# Nanobody substitutions against a DUF721 domain-containing protein

The target is a DUF721 domain-containing protein from Gammaproteobacteria.

Target sequence: MQDKTKGNPRNFKVGSNLSDLFEKAKEHNHLNALIKAEFSDQFKGLNLCFLGSQSATLLAKNSSIAFRAEKQKKQLLSLIKKIDGLTNIKSISIKVDKKN

Starting nanobody, numbered sequentially rather than by an antibody scheme: QVQLQESGGGLVQAGGSLRLSCAASGRTVSDLVLGWFRQAPGTEREFVAAIDGSSGSTYYADSVKGRFTISIDKAKNTVYLQMNSLKPEDTAVYYCAAIELRYGYILGLYWGQGTQVTVSS

All structures and binding effects here are computed, so however plausible they seem, they remain predictions without measurement.

## The CDRs along the target's helix

How does a mutant with L34D in CDR1 and S54P in CDR2 compare with the starting design?

Prediction: The pair is predicted to be harmless. Position 34 only grazes target F22 with either side chain, and position 54 makes no lasting contact, which probably explains the tolerance. The starting design remains the best design so far.

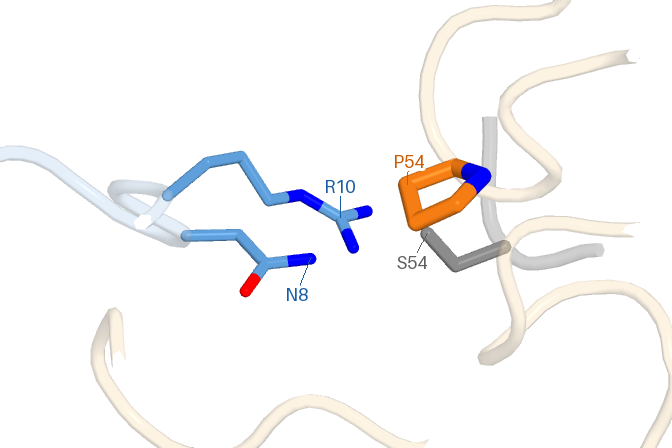
S54P near target N8 and R10, with the old side chain gray, the new one orange and target residues blue. Throughout, dashed lines are the polar contacts of just the one model drawn; a bond that most other predictions lack is treated as absent in the text.

What about S57G and Y59F in CDR2, with Y103H in CDR3?

Prediction: These too are expected to be harmless, and are not kept. Without its hydroxyl, F59 loses the hydrogen bond to target N17 but still rests on L18 and S19. H103 gives up tyrosine's contacts with target L59, K95 and K98, so these seem dispensable.

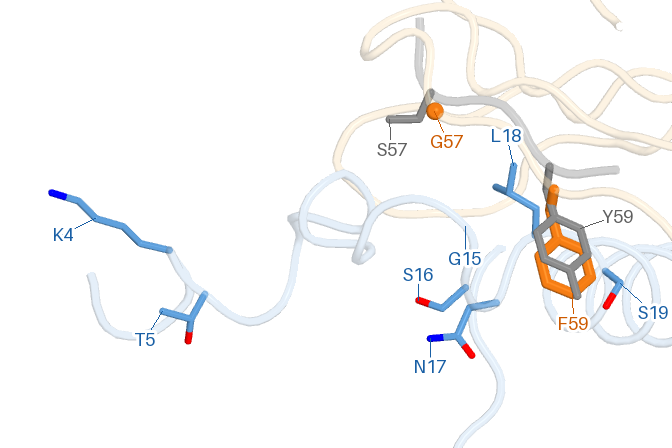
Y59F and S57G near target N17, L18 and S19.

What happens when CDR1 takes V33W and G35V?

Prediction: The combination is predicted to be harmful and is dropped. V33 lies against target L21 and F22, whereas W33 keeps only L21, and V35 now presses on F22. The nanobody shifts and Y59 loses its bond to target N17, suggesting too much bulk beside the helix.

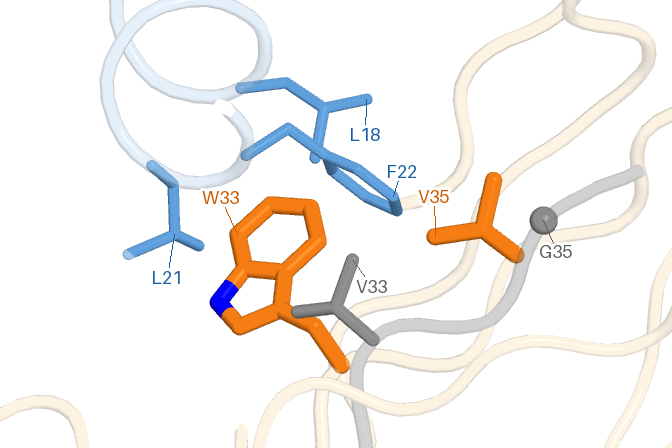
V33W and G35V with target L18, L21 and F22.

How do S54N in CDR2 and I99H and L109K in CDR3 fare together?

Prediction: They are predicted to be very harmful, leaving no reliable binding arrangement. In the starting design, I99 covers target L21, F22 and A25, while L109 meets F22, A25 and K26. Polar replacements probably suit this greasy patch poorly, and lysine may also repel K26.

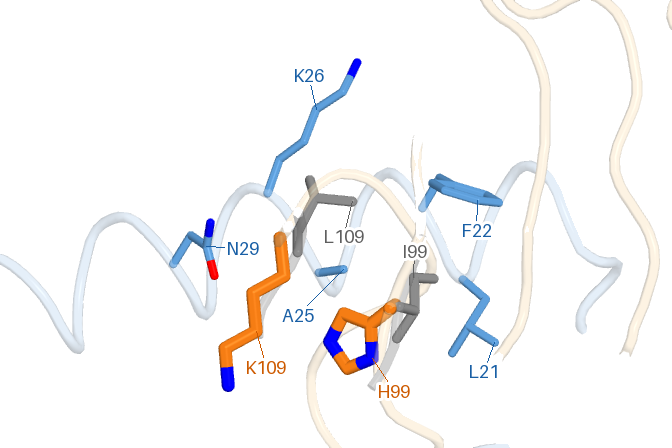
L109K and I99H overlaid on the earlier pose, with target L21, F22, A25 and K26.

What follows from S57F and Y59K in CDR2?

Prediction: The change is computed to be harmless but offers no advantage. F57 reaches target G15, while K59 retains only L18 of tyrosine's partners. The gain may offset the losses, or this edge may simply be forgiving.

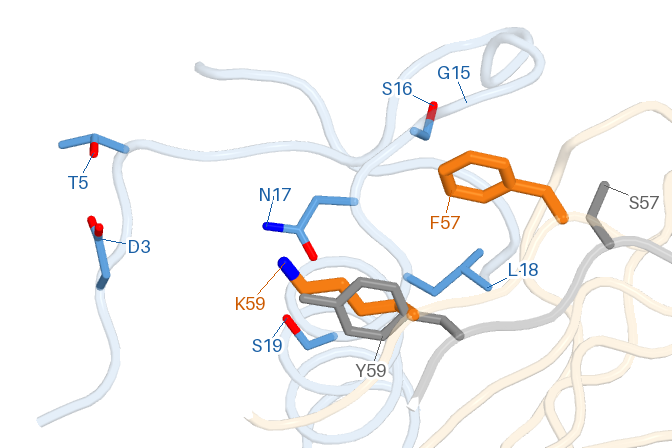
Y59K and S57F near target G15, N17, L18 and S19.

## CDR3 and its neighbours around target F22

How does D31N in CDR1 combine with I99L, Y105L and L109Y in CDR3?

Prediction: This mutant is predicted to be severely harmful, and its placement is uncertain. It reshapes both aliphatic residues on target F22 and removes the Y105 ring from target C49 and F50. Hydrophobicity alone seems insufficient, though no single substitution can be blamed.

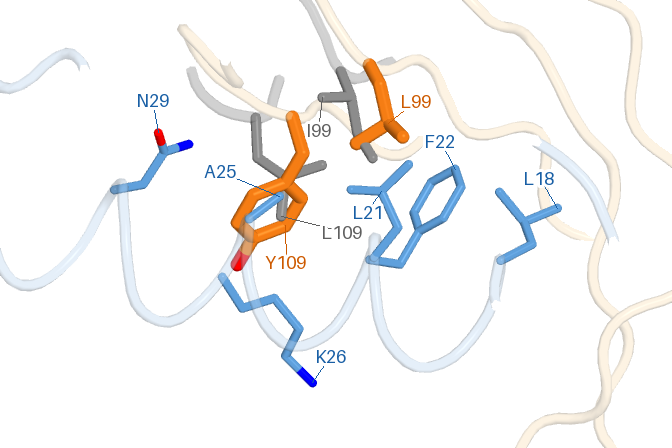
L109Y and I99L with target L21, F22, A25 and K26.

What is the effect of S57T in CDR2 with L101W and L109T in CDR3?

Prediction: A strongly harmful result is expected, with no dependable complex. S57 and L101 hardly reach the target to begin with, so suspicion falls on threonine, which is shorter and more polar than L109. The bulky tryptophan could also contribute.

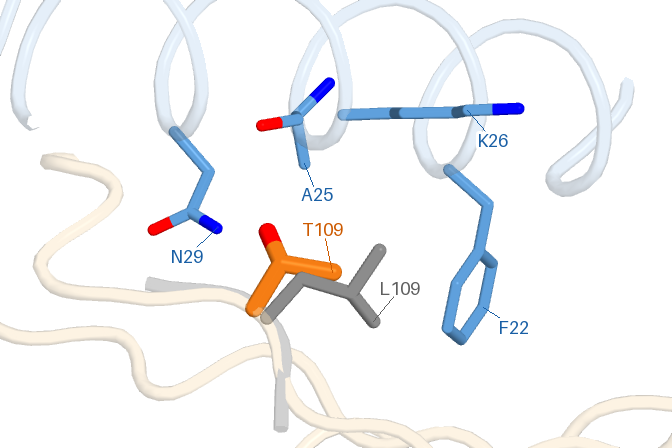
L109T with target F22, A25, K26 and N29.

What if each CDR changes, through V33D, Y59L and I106S?

Prediction: The set is predicted to be very harmful, and the nanobody finds no convincing position. Aspartate would put a charge against target L21 and F22. Serine would remove much of the surface that I106 lays on target L21, K24, A25 and H28. Either could be costly.

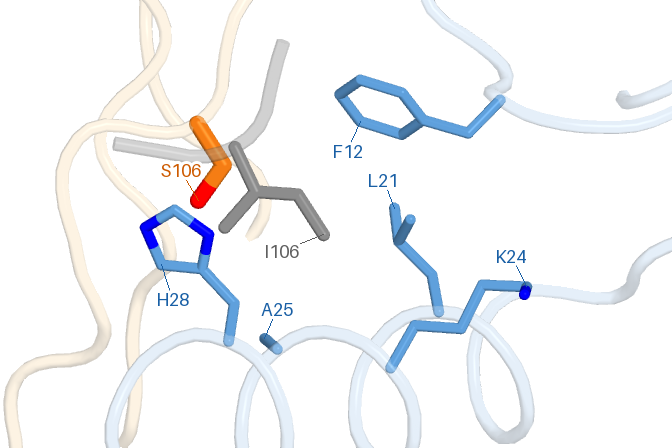
I106S overlaid on the earlier pose, with target L21, K24, A25 and H28.

How do S30A and G35A in CDR1, S57D in CDR2 and L109I in CDR3 perform?

Prediction: Together they are computed to be highly harmful, again without a trustworthy pose. Only L109 has substantial target contacts beforehand. Isoleucine branches closer to the backbone and may fit target F22 and A25 less well, although its effect is not isolated.

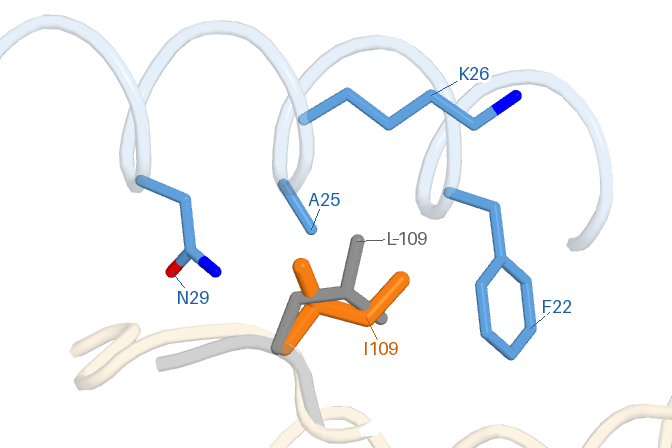
L109I overlaid on the earlier pose, with target F22, A25 and K26.

What comes of D52E and Y59M in CDR2 with A97L and L109F in CDR3?

Prediction: These are predicted to be very harmful, and no reliable complex forms. Binder A97 and L109 both touch target F22, so enlarging them plausibly crowds its ring.

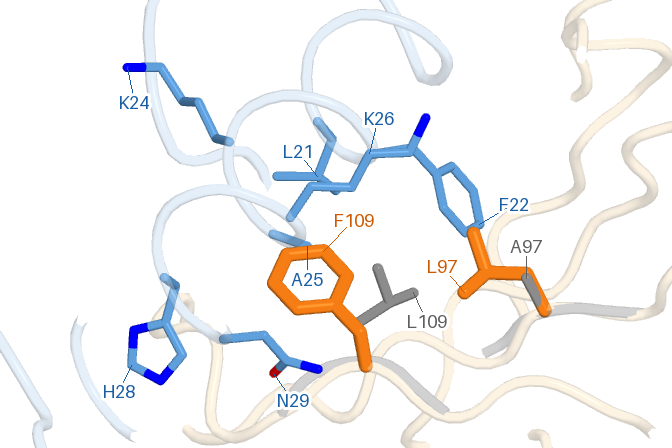
L109F and A97L overlaid on the earlier pose, with target F22, A25 and K26.

And V33Y in CDR1, S54D and S55T in CDR2, and A97I in CDR3?

Prediction: The mutant is expected to be strongly harmful, with its pose unresolved. Neither serine has a steady partner, but binder V33 and A97 flank target F22, so crowding is again the likely cause. The starting design is still the best design so far.

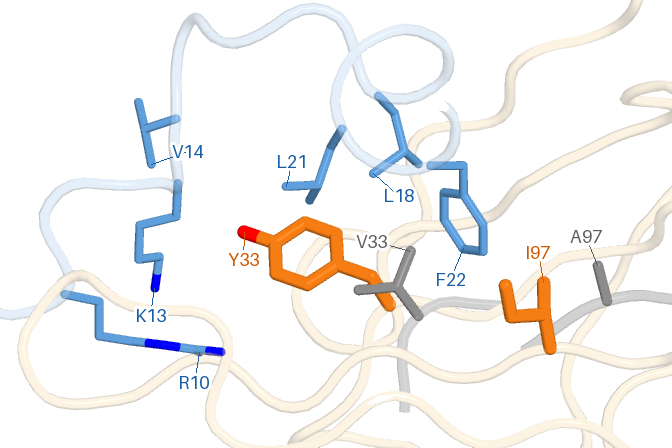
V33Y and A97I with target L18, L21 and F22.

## CDR2 and the CDR3 tip

What do A98V and G104K do in CDR3?

Prediction: They are predicted to be harmless and are not retained. Position 98 only brushes target F22 before and after, and K104 skims target N8, P9 and R10. Binder I106 and L107 lose contact with target L21 and L59, respectively, at no evident cost.

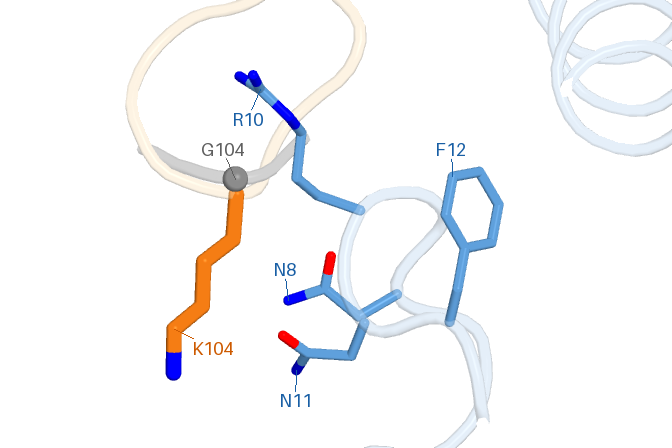
G104K near target N8, R10 and F12.

How does the design respond to L34F in CDR1, S55L and T58Y in CDR2, and Y103F in CDR3?

Prediction: The substitutions are computed to be harmless, with no gain to carry forward. F103 keeps target L59 but loses K95 and the hydrogen bond to the K98 backbone, while L55 picks up target R10. Positions 34 and 58 stay marginal, which may be why they accept rings.

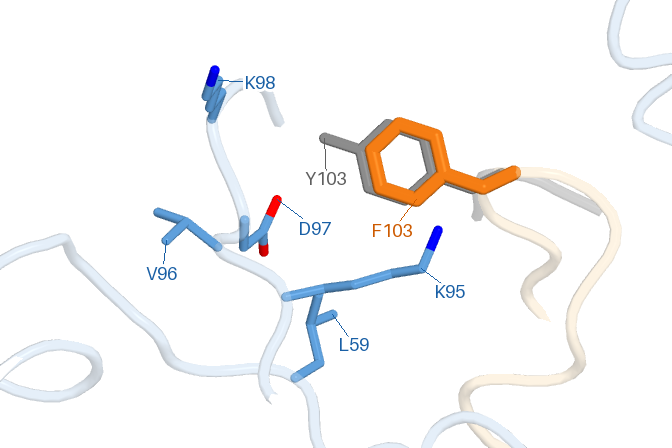
Y103F with target L59, K95 and K98.

What results from A50I and Y59F in CDR2 with G108Y in CDR3?

Prediction: This combination is predicted to be very harmful. Like alanine, I50 touches target L18 and F22, and Y108 adds a hydrogen bond to target N47, but binder F47 and F59 both lose target S19. Since Y59F is tolerated in an earlier mutant, added bulk at 50 or 108 is the likelier cause.

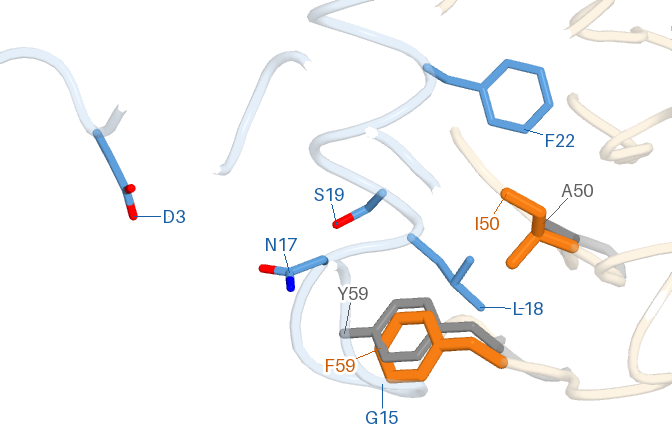
Y59F and A50I with target N17, L18, S19 and F22.

What about S55D in CDR2 and Y103G in CDR3?

Prediction: The pair is expected to be harmless, and is set aside. Position 55 remains without a partner, and glycine abandons the contacts with target L59, K95 and K98. The ring at 103 appears unnecessary.

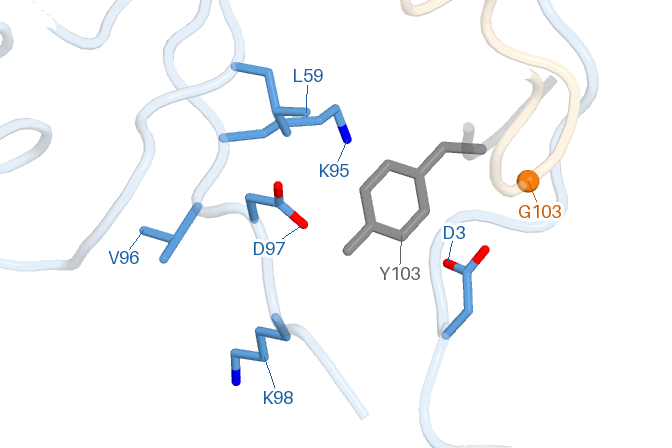
Y103G near target L59, K95 and K98.

## The helix start and the target's strands

How does a mutant with D31E in CDR1, Y59E in CDR2, and I99V and G104Q in CDR3 fare?

Prediction: It is predicted to be helpful and becomes the best design so far. E59 trades the bond to target N17 for hydrogen bonds to S19 and the backbone of L18 and S19. A carboxylate suits the start of a helix, where backbone NH groups lack partners. Q104 reaches target F50, and binder I106 swaps its bond to target H28 for backbone pairing with C49. V99 preserves isoleucine's contacts and E31 makes no steady ones, but credit cannot be divided with certainty.

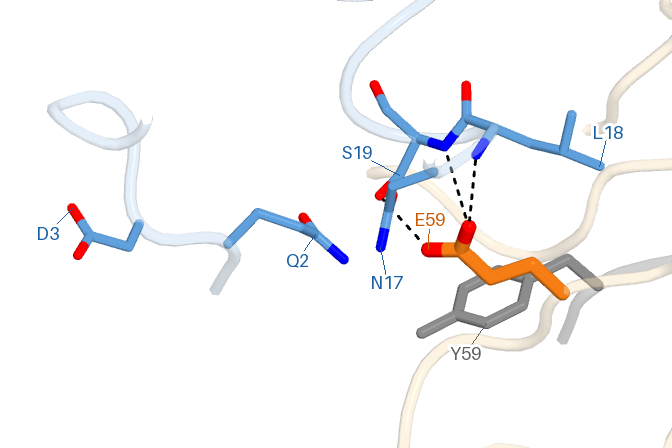
Y59E with target N17, L18 and S19.

What does adding G35A in CDR1 and L107I in CDR3 do?

Prediction: The additions are computed to be helpful, and both are carried forward. Alanine's methyl group meets target F22, which glycine hardly touches, and I107 settles on target L59, which leucine only grazes in the preceding design. Both may fill small gaps, although V99 loses target A25. The earlier setback involving G35A therefore probably reflects its companion substitutions.

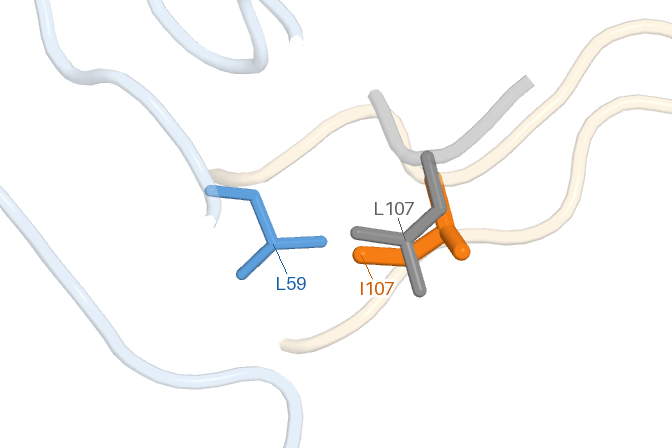
L107I with target L59.

How do V99I, R102P and Q104D in CDR3 affect that design?

Prediction: They are predicted to be very harmful and are discarded. I99 regains target A25, but proline removes the salt bridge to target D97, and D104 loses target N8 and F50. Binder V33, L101 and I106 all come away from target L21, so proline may be distorting the loop.

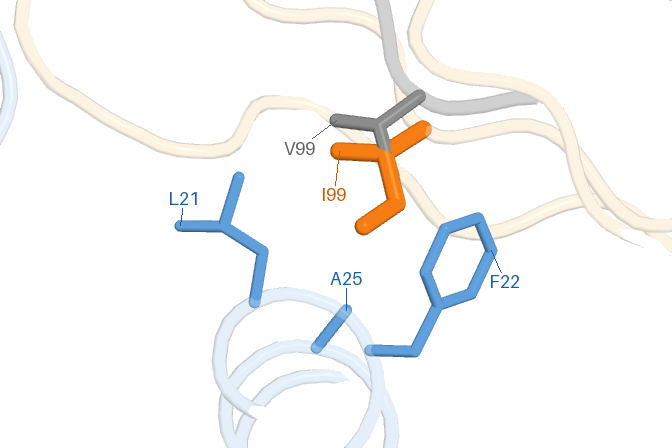
V99I with target L21, F22 and A25.

What about V99I with Y103D and I107Y, also in CDR3?

Prediction: This set is predicted to be helpful and is kept. I99 again reaches target A25, and the larger Y107 spans target L59 and D97. D103 has no steady partner, replacing a tyrosine that by now only skims target R10. Binder R102 loses its salt bridge here too, so neither that loss nor V99I alone seems to explain the previous result.

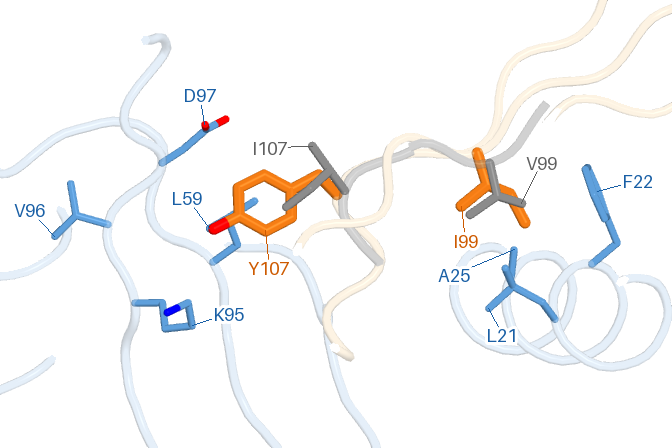
V99I and I107Y with target L21, F22, A25, L59 and D97.

## What the target wants

The best design overall carries D31E, G35A, Y59E, Y103D, G104Q and L107Y, with I99 restored. It is predicted to be a large improvement on the start, with a confidently modelled interface.

Final sequence: QVQLQESGGGLVQAGGSLRLSCAASGRTVSELVLAWFRQAPGTEREFVAAIDGSSGSTEYADSVKGRFTISIDKAKNTVYLQMNSLKPEDTAVYYCAAIELRDQYIYGLYWGQGTQVTVSS

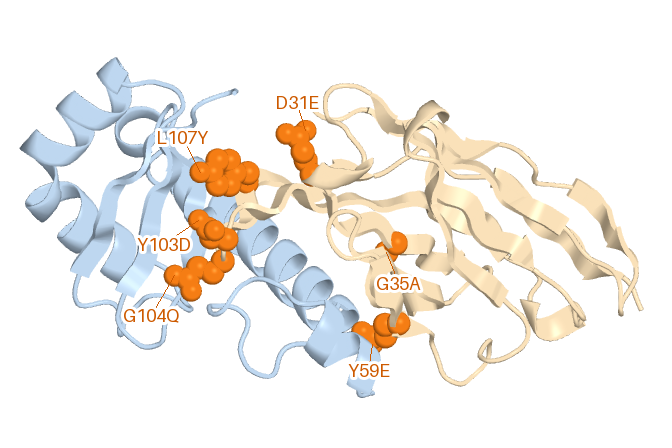
The final complex, with the target pale blue, the nanobody pale orange and side chains that differ from the start as orange spheres.

The predictions favor a closely fitted hydrophobic surface around target L18, L21, F22 and A25. On the binder, that means small residues at V33, A35, A50 and A97, isoleucine or valine at 99, and leucine at 109, beside framework F37. They also favor E59 to accept hydrogen bonds at the helix start, I106 to cover the helix while pairing with target C49, and Q104, Y105 and Y107 against the strands at target F50 and L59. Binder positions 34, 55 and 103 appear permissive.

The things to avoid are bulk or charge around target F22, replacement of binder L109, a small polar residue at 106, and R102P combined with Q104D. Every mutant changes several residues, so these preferences are inferred from combinations.